# Lecture notes: editing a nanobody against bacterial L-ectoine synthase

The target is bacterial L-ectoine synthase: MKIIHESDVKEIQVPGRYLRWIADAHILQPQFLTSCVMRILPCETVKPAHAHPQGEELIYVISGEGKVYVDGEVEPLCPGTAVLFQKDSIHMVRNTGSSEMKVICFFAPPASLDTYEYHPEVSFPEGNETSGR

The binder is a nanobody, numbered sequentially along the chain shown; its starting sequence is the first reference: QVQLQESGGGLVQAGGSLRLSCAASGRTEHIVQMAWFRQTPGKEREFVAAINWRTDKLLYADSVKGRLTISRGNAKNTVSLQMNVLKPDDTAVYYCAAFDASPYSLIIYWGQGTQVTVSS

This is the structural model for those sequences.
Amino acid sequence: MKIIHESDVKEIQVPGRYLRWIADAHILQPQFLTSCVMRILPCETVKPAHAHPQGEELIYVISGEGKVYVDGEVEPLCPGTAVLFQKDSIHMVRNTGSSEMKVICFFAPPASLDTYEYHPEVSFPEGNETSGR
Amino acid sequence: QVQLQESGGGLVQAGGSLRLSCAASGRTEHIVQMAWFRQTPGKEREFVAAINWRTDKLLYADSVKGRLTISRGNAKNTVSLQMNVLKPDDTAVYYCAAFDASPYSLIIYWGQGTQVTVSS
């Protein structure tokens, strides 16, 4: 049995969020996917926007609230929401709530931060950058 | 660790041109993208242009399209920004950025900035 608890995985900080790679080349070592748990603090944004040229990413919101950008479209996020980022779609997530946002991410085929295509030219449309705070 | 050195800033009249340059040194093997940002006092840094180090794909802010051109410089790990038809609104400190990525790390390195001043 291959099993891990997230608290046993080193958390890393990258722009706009914290990541725990719970299933990758070193942990659980799946053949066909990679997975991480992401934490986003209030009013933080996953930056820069990015795309996955080799595969797709599925995210699921565990807790907190926010919004997601995909190829010019913006939708709200709440716990239980799943979003599929298709191959080459440019995406980013923002925590618009007052508490931590927690998201689990799955990549197929396997991915890592150096496989991303970065799009620093992309931001949330004006008026979507504020939560009314 | 990556160090960035900008050059080429200065004072220029509206309608004029400048060429900025940025050289990256240190541990540069994980640079995936080089970019230019700019900042005016009291505002956040604004994206200007980027070049993907693996694919040569170019990206531009809408406000600079057709006037500013990013390209690889002549020297290794060098990027240039050709700035044409400059406007007073282009006055800012221009920063070079390097996006350094490995499987478990994403770090954005910044230069010290170079001042561009466009007078009427």

Every structure and every binding effect in these notes is computed from models, not measured, so read each outcome as a prediction.

## Q33E and F99Y

The first candidate carries two substitutions. Q33E is in CDR1, where the binder's Gln33 uses its side chain to hydrogen-bond to the backbone of target Tyr118 and also rests against target Pro120. F99Y is in CDR3, where the binder's Phe99 lies against target Pro48 and Pro120.

Together they are predicted to strengthen binding, and both are carried forward into the reference. Glu33 gives up the hydrogen bond but packs against Tyr118 and Pro120, while Tyr99 keeps both of its proline contacts. The binder's framework residue Phe37 also reaches Pro120. A likely reason is that Tyr99 stays aromatic against the prolines, but the pair doesn't show which substitution matters.

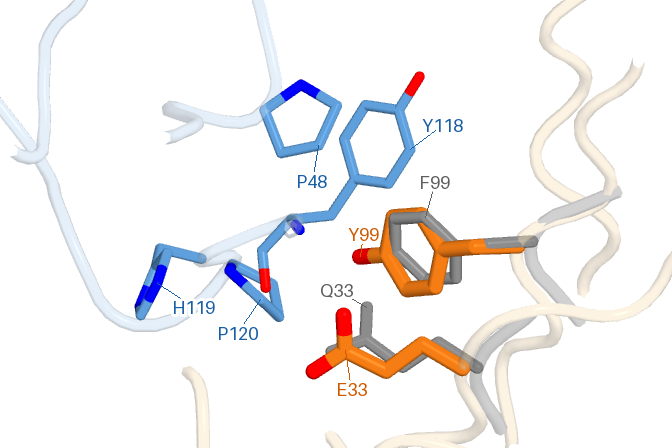
Close-up of Q33E and F99Y near target Pro48, Tyr118, His119 and Pro120, with the old side chains gray, the new ones orange and the target's residues blue. In every panel, a dashed line is a polar contact in that particular model; the text goes by what most predictions agree on, which may be fewer bonds.

## A50Q and R54D

Both substitutions are in CDR2. A50Q replaces a small residue that only grazes target Pro120. R54D replaces an arginine whose side chain hydrogen-bonds to the backbone of target Asp114.

The combination is predicted to weaken binding severely, so the reference stays as it is. Gln50 does gain contacts: a side-chain hydrogen bond to the backbone of Tyr118, and packing on Pro120. Asp54 has no steady partner. Nearby, the binder's Glu33 now hydrogen-bonds to the Tyr118 backbone but leaves Pro120, and its Leu59 leaves target Glu121. Perhaps the larger Gln50 disturbs its neighbors, though R54D could equally be to blame.

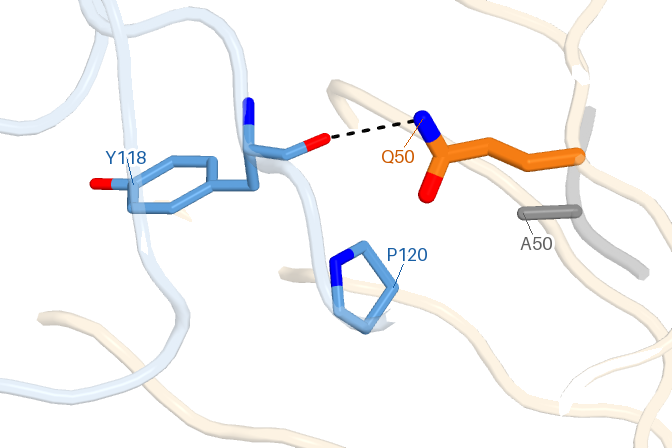
Close-up of A50Q near target Tyr118 and Pro120.

## P103S and L106H

This candidate changes two CDR3 positions. For P103S, the binder's Pro103 shares a backbone-to-backbone hydrogen bond with target Leu113 and packs against Asp114. For L106H, the binder's Leu106 sits against target Val14, Pro15 and Tyr118.

The pair is computed to be highly unfavorable, and neither substitution is kept. Ser103 has only slight contact with target Ser112, Leu113 and Asp114. His106 still touches the same three residues as Leu106 did. Elsewhere, the binder loses the salt bridge from Lys57 to target Glu117 and the packing of Phe37 on Pro120, while its Ser102 gains a backbone-to-backbone hydrogen bond with Asp114. One plausible factor is the polarity of histidine beside Val14 and Pro15, but the two substitutions can't be separated here.

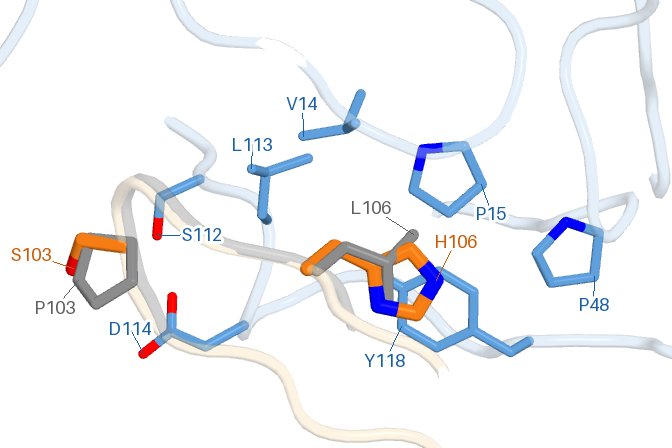
Close-up of L106H and P103S near target Val14, Pro15, Pro48, Ser112, Leu113, Asp114 and Tyr118.

## L106I

Here CDR3 position 106 changes alone. The binder's Leu106 packs against Val14, on a strand of the target, and against the loop residues Pro15 and Tyr118. Isoleucine has the same atoms as leucine, with the branch one carbon closer to the backbone.

Even so, L106I is expected to reduce affinity sharply, and the reference keeps leucine. Ile106 holds all three contacts and adds target Leu113, and Ser102 gains a backbone hydrogen bond with Asp114; only the packing of Phe37 on Pro120 disappears. The contact list therefore doesn't explain the size of the drop. The different side-chain shape may be involved.

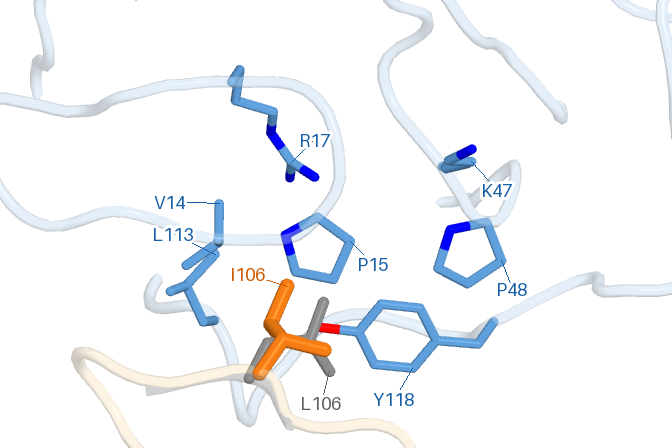
Close-up of L106I near target Val14, Pro15, Arg17, Lys47, Pro48, Leu113 and Tyr118.

## E33M

The binder's Glu33, in CDR1, packs against target Tyr118 and Pro120. E33M exchanges its charged side chain for a flexible, nonpolar one.

The substitution is predicted to be advantageous, and Met33 joins Tyr99 in the reference. Met33 touches the same two target residues, while Phe37 loses its packing on Pro120. Since the direct contacts match, the likely gain is one of character: a nonpolar side chain suits an aromatic ring and a proline better than a negative charge does.

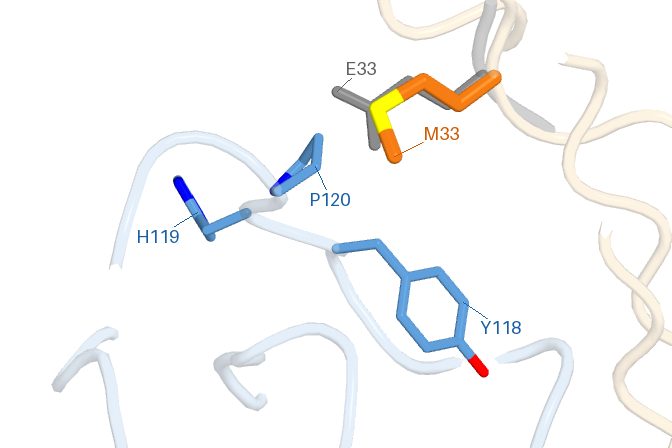
Close-up of E33M near target Tyr118, His119 and Pro120.

## Y99I and L106Y

Two CDR3 substitutions come together. In Y99I, the binder's Tyr99 packs on target Pro48 and Pro120. In L106Y, Leu106 covers Val14, Pro15 and Tyr118.

Binding is predicted to weaken greatly, and the reference is unchanged. Ile99 leaves both prolines and rests on Tyr118 instead. Tyr106 gathers more contacts than leucine had, adding Pro48, Leu113 and a side-chain hydrogen bond to the backbone of target Lys47. Ser102 also gains a backbone hydrogen bond with Asp114. Losing the aromatic ring at 99 may cost the proline contacts, but the bulkier, more polar residue at 106 is an equally open explanation.

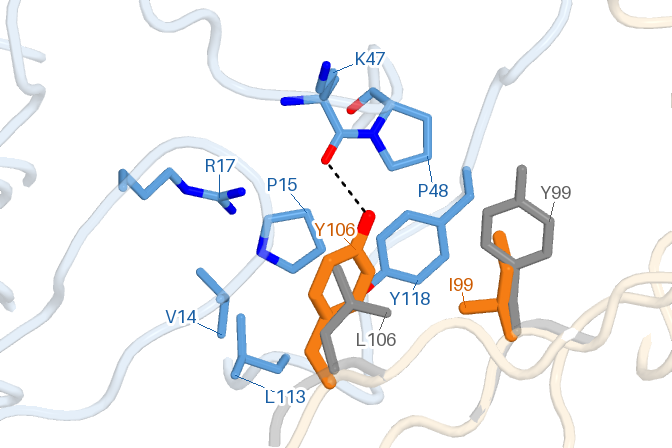
Close-up of L106Y and Y99I near target Val14, Pro15, Arg17, Lys47, Pro48, Leu113 and Tyr118.

## M33F and W53L

M33F acts in CDR1, where the binder's Met33 lies against Tyr118 and Pro120. W53L acts in CDR2, at a tryptophan with no steady contact to the target.

This candidate is computed to be unfavorable, so Met33 and Trp53 remain. Phe33 keeps Tyr118 but no longer packs on Pro120. Leu53, like the tryptophan before it, touches nothing steadily, and Ser102 picks up a backbone hydrogen bond with Asp114. The stiffer phenylalanine may fit this spot less well than flexible methionine, although the effect of W53L isn't isolated.

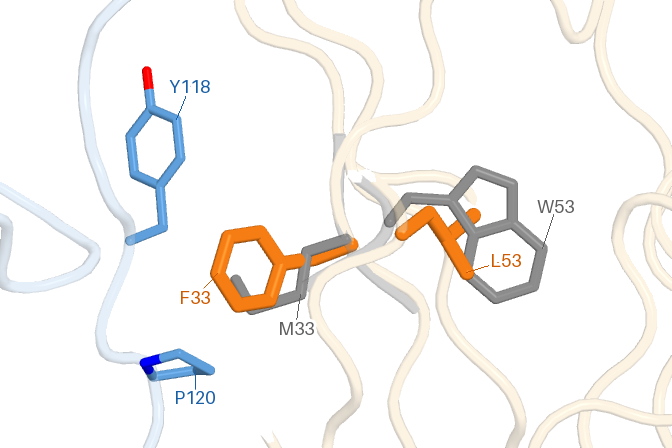
Close-up of M33F and W53L near target Tyr118 and Pro120.

## L106F

Position 106 in CDR3 is changed alone again, this time to a larger, aromatic and still nonpolar side chain. The binder's Leu106 contacts Val14, Pro15 and Tyr118.

L106F is predicted to be tolerated, with affinity about level with the reference, which keeps leucine. Phe106 retains every contact and adds target Pro48. Its nonpolar character probably helps it fit here, yet the extra contact brings no predicted gain.

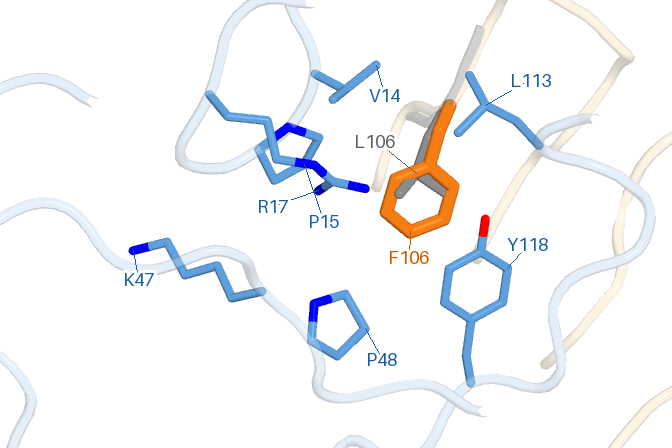
Close-up of L106F near target Val14, Pro15, Arg17, Lys47, Pro48, Leu113 and Tyr118.

## K57Y and L106I

K57Y replaces a CDR2 lysine that forms a salt bridge with target Glu117. L106I returns to the CDR3 position facing Val14, Pro15 and Tyr118, now with Met33 in the background.

The pair is expected to reduce affinity, and the reference stands. Tyr57 has no steady target contact, so the salt bridge is gone. Ile106 keeps the three contacts of leucine, but the binder's Ile108 no longer packs on Pro15; Ser102 gains a backbone hydrogen bond with Asp114. Losing a charge pair may contribute, as may isoleucine, which is also predicted to be harmful when tested alone.

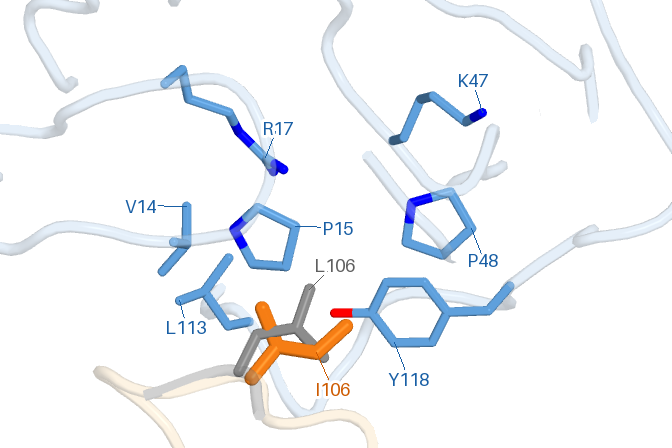
Close-up of L106I near target Val14, Pro15, Arg17, Lys47, Pro48, Leu113 and Tyr118.

## N52R and K57S

Both substitutions are in CDR2 and face target Glu117. The binder's Asn52 only brushes against it, while Lys57 forms a salt bridge with it. N52R introduces a positive charge, and K57S removes one.

The model predicts essentially no net change, so neither is adopted. Arg52 packs on Glu117, and its side chain hydrogen-bonds to the backbone of Tyr118. Ser57 has no steady contact. The binder's Arg54 also loses its hydrogen bonds to the backbones of Asp114 and Tyr116. Arg52 possibly compensates for the missing lysine, since it brings a positive charge to the same acidic residue.

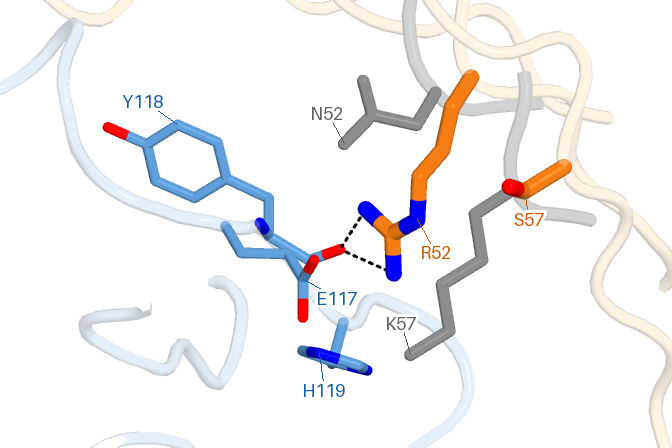
Close-up of N52R and K57S near target Glu117, Tyr118 and His119.

## A101R

The binder's Ala101, in CDR3, packs its small side chain on target Asp114, which sits in a helix. A101R puts a long, positively charged residue in its place.

The substitution is predicted to be severely damaging, and alanine is retained. On paper, Arg101 looks well connected: it forms a salt bridge with Asp114, hydrogen-bonds to that residue's backbone, and packs on Leu113 and Tyr118. Meanwhile, Arg54 loses its hydrogen bonds to Asp114 and Tyr116, and the binder's Tyr104 comes away from target Trp21. The likely problem is size, with the new contacts gained at the expense of neighboring ones.

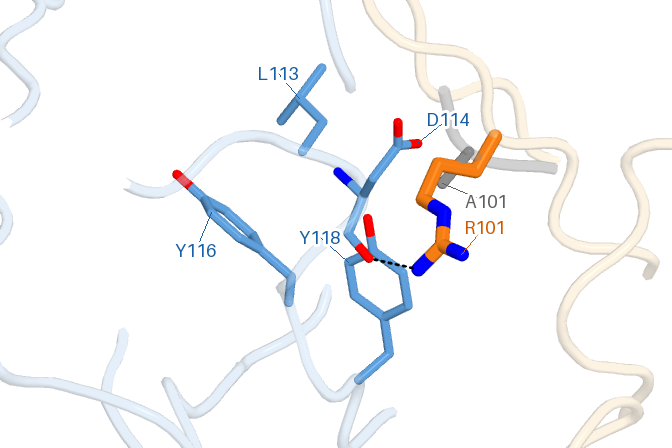
Close-up of A101R near target Leu113, Asp114, Tyr116 and Tyr118.

## L106Y

Now tyrosine is tried at CDR3 position 106 without a partner. The leucine it replaces packs on Val14, Pro15 and Tyr118.

L106Y is computed to be strongly unfavorable, and the reference keeps Leu106. Tyr106 holds the original contacts and adds Pro48 and Leu113, so a count of neighbors would mislead. Tyrosine differs from the tolerated phenylalanine only by a hydroxyl group, which suggests that this added polarity is poorly accommodated.

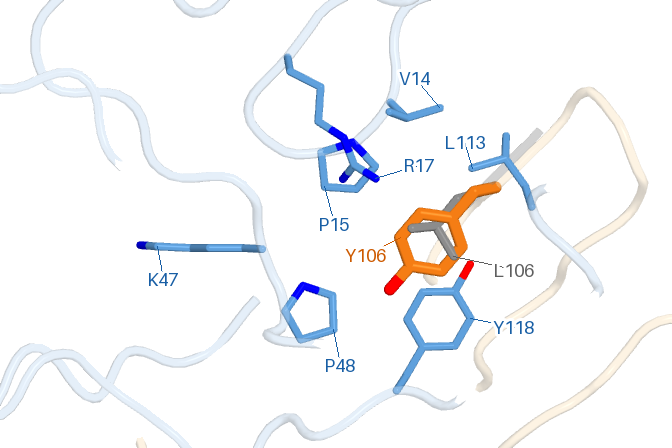
Close-up of L106Y near target Val14, Pro15, Arg17, Lys47, Pro48, Leu113 and Tyr118.

## A101R and Y104L

A101R appears again, at the CDR3 alanine that packs on Asp114. Y104L joins it, replacing a CDR3 tyrosine that packs on target Trp21, Asp24 and His26 and hydrogen-bonds to Asp24.

Predicted binding falls steeply, and both original residues stay. The model doesn't place either new side chain reliably, so no new contacts can be read from it. Leucine can't make the hydrogen bond that tyrosine makes, which may add to the harm already predicted for A101R alone, but the share due to Y104L is unknown.

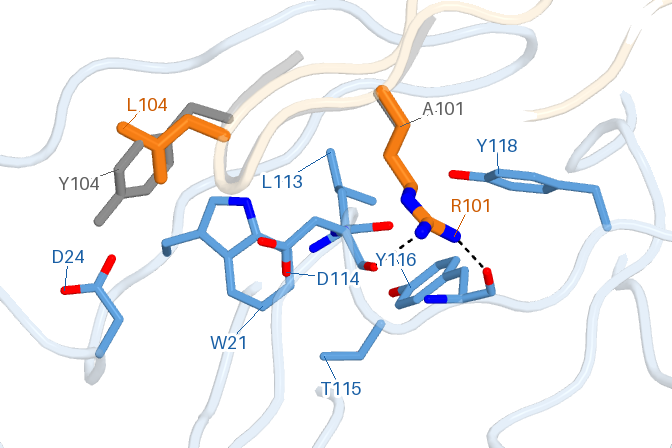
Close-up of A101R and Y104L near target Trp21, Asp24, Leu113, Asp114, Thr115, Tyr116 and Tyr118.

## R54S

The binder's Arg54, in CDR2, hydrogen-bonds through its side chain to the backbones of target Asp114 and Tyr116. R54S substitutes a short, uncharged residue.

Affinity is expected to stay about the same, and arginine remains in the reference. Ser54 makes no steady contact with the target. The lost hydrogen bonds therefore seem to contribute little overall to the prediction.

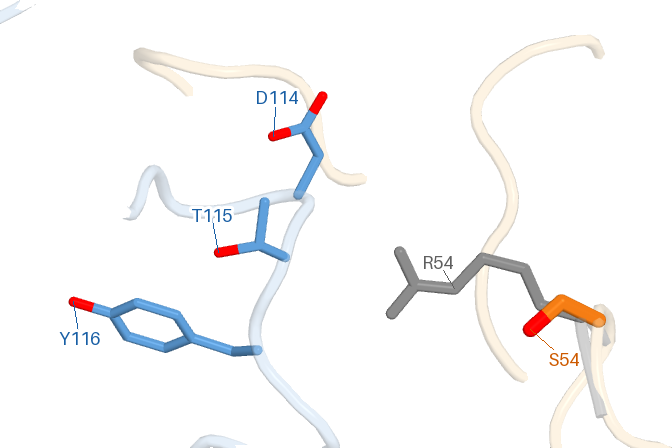
Close-up of R54S near target Asp114, Thr115 and Tyr116.

## A101P and L106R

Two CDR3 positions change. A101P replaces the alanine against Asp114 with a rigid proline, and L106R replaces the leucine against Val14, Pro15 and Tyr118 with a charged arginine.

The candidate is predicted to weaken binding drastically, so neither is kept. Neither new residue has a dependable modeled position, which leaves the contacts unresolved. A positive charge is a doubtful match for the nonpolar surroundings of position 106, but A101P may also be at fault.

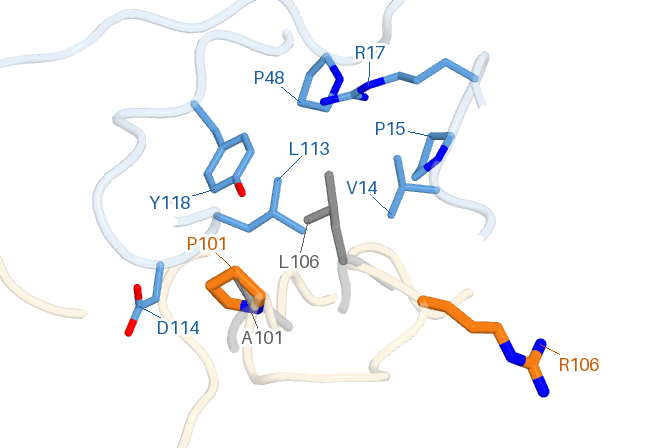
Close-up of L106R and A101P near target Val14, Pro15, Arg17, Pro48, Leu113, Asp114 and Tyr118.

## M33Q

M33Q restores the starting residue at CDR1 position 33, now with Tyr99 present. The binder's Met33 packs on Tyr118 and Pro120.

The reversal is expected to reduce affinity, and methionine stays. Gln33 makes only marginal contact with the same two residues, and the backbone hydrogen bond between the binder's Pro103 and target Leu113 is lost. The polar side chain probably suits this contact less well than a nonpolar one.

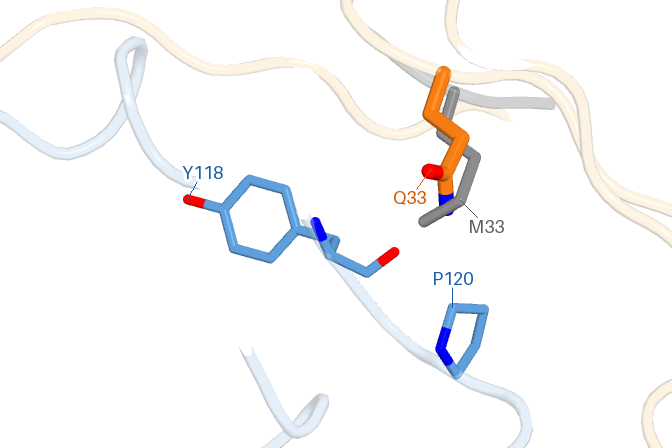
Close-up of M33Q near target Tyr118 and Pro120.

## R54K

At CDR2 position 54, R54K preserves the positive charge but changes the group that carries it. Arg54 hydrogen-bonds to the backbones of Asp114 and Tyr116.

The substitution is predicted to be tolerated, with no clear change, and the reference keeps arginine. Lys54 finds no steady target contact. As with serine, losing the arginine's hydrogen bonds appears to cost little.

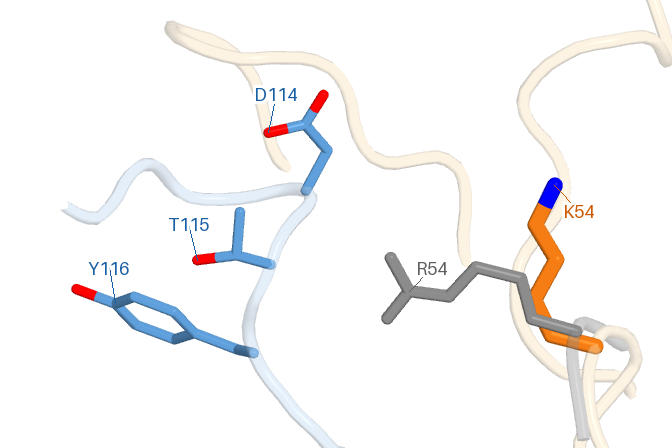
Close-up of R54K near target Asp114, Thr115 and Tyr116.

## R54E

R54E reverses the charge at the same CDR2 position, replacing the arginine that hydrogen-bonds to the backbones of Asp114 and Tyr116.

Once more, predicted affinity is about level with the reference, and Arg54 is retained. Glu54 has no steady contact with the target. With no close partner, its charge probably has little influence.

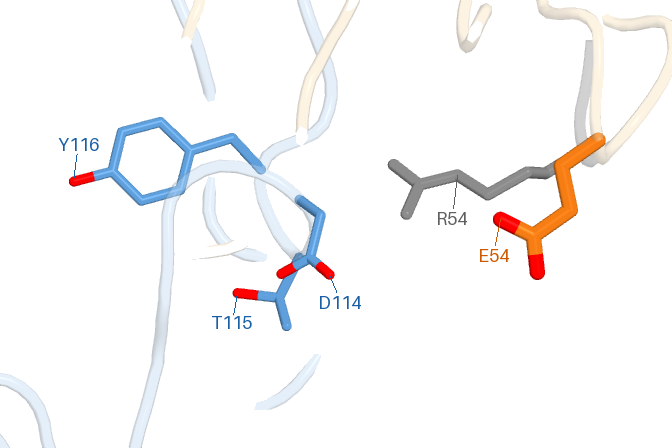
Close-up of R54E near target Asp114, Thr115 and Tyr116.

## The overall best design

The best design is the reference reached with E33M. It differs from the starting nanobody by Q33M and F99Y, and it is predicted to bind more strongly: QVQLQESGGGLVQAGGSLRLSCAASGRTEHIVMMAWFRQTPGKEREFVAAINWRTDKLLYADSVKGRLTISRGNAKNTVSLQMNVLKPDDTAVYYCAAYDASPYSLIIYWGQGTQVTVSS

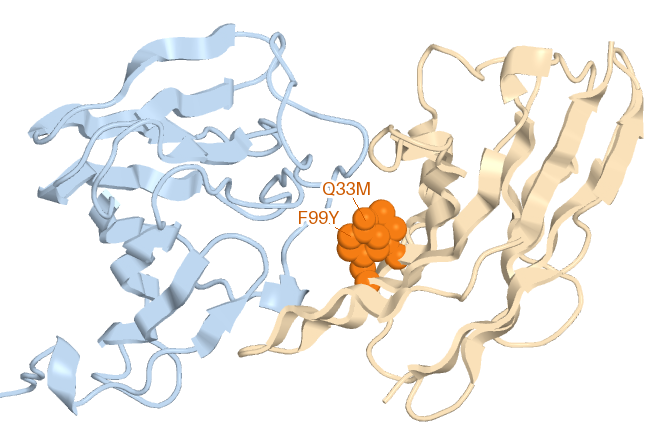
The whole final complex, with the target pale blue, the binder pale orange and the side chains that differ from the start shown as orange spheres.

## What this target wants from a binder

The predictions favor a nonpolar, flexible side chain at binder position 33, against target Tyr118 and Pro120. Methionine is favored over both glutamate and glutamine in single substitutions. Phenylalanine does worse, but only in company with W53L.

Position 106 faces Val14, Pro15 and Tyr118, and it is selective. Leucine and phenylalanine are predicted to serve about equally well. Isoleucine and tyrosine are each harmful alone, even though they add contacts. Histidine and arginine appear only in poor combinations, so avoiding polar groups here is a sensible but partly tested rule.

Position 101 favors a small residue beside Asp114. Arginine is predicted to be damaging despite its salt bridge; proline is tested only alongside L106R.

At position 99, an aromatic residue fits against Pro48 and Pro120. Tyrosine belongs to the best design, but its advantage over phenylalanine is never isolated, nor is the harm from isoleucine. Keeping Tyr104 against Trp21, Asp24 and His26, and Pro103 beside Leu113 and Asp114, is also prudent, though each is changed only in combination.

In CDR2, position 54 is permissive: serine, lysine and glutamate all leave predicted affinity about unchanged, so the failure of A50Q with R54D gives more reason to suspect A50Q, without proving it. A positive charge near Glu117 is reasonable, from Lys57 or perhaps Arg52, but its value remains uncertain.

The broader lesson is to match side-chain character and size to the site before counting contacts. Several substitutions here gain contacts and are still predicted to weaken binding.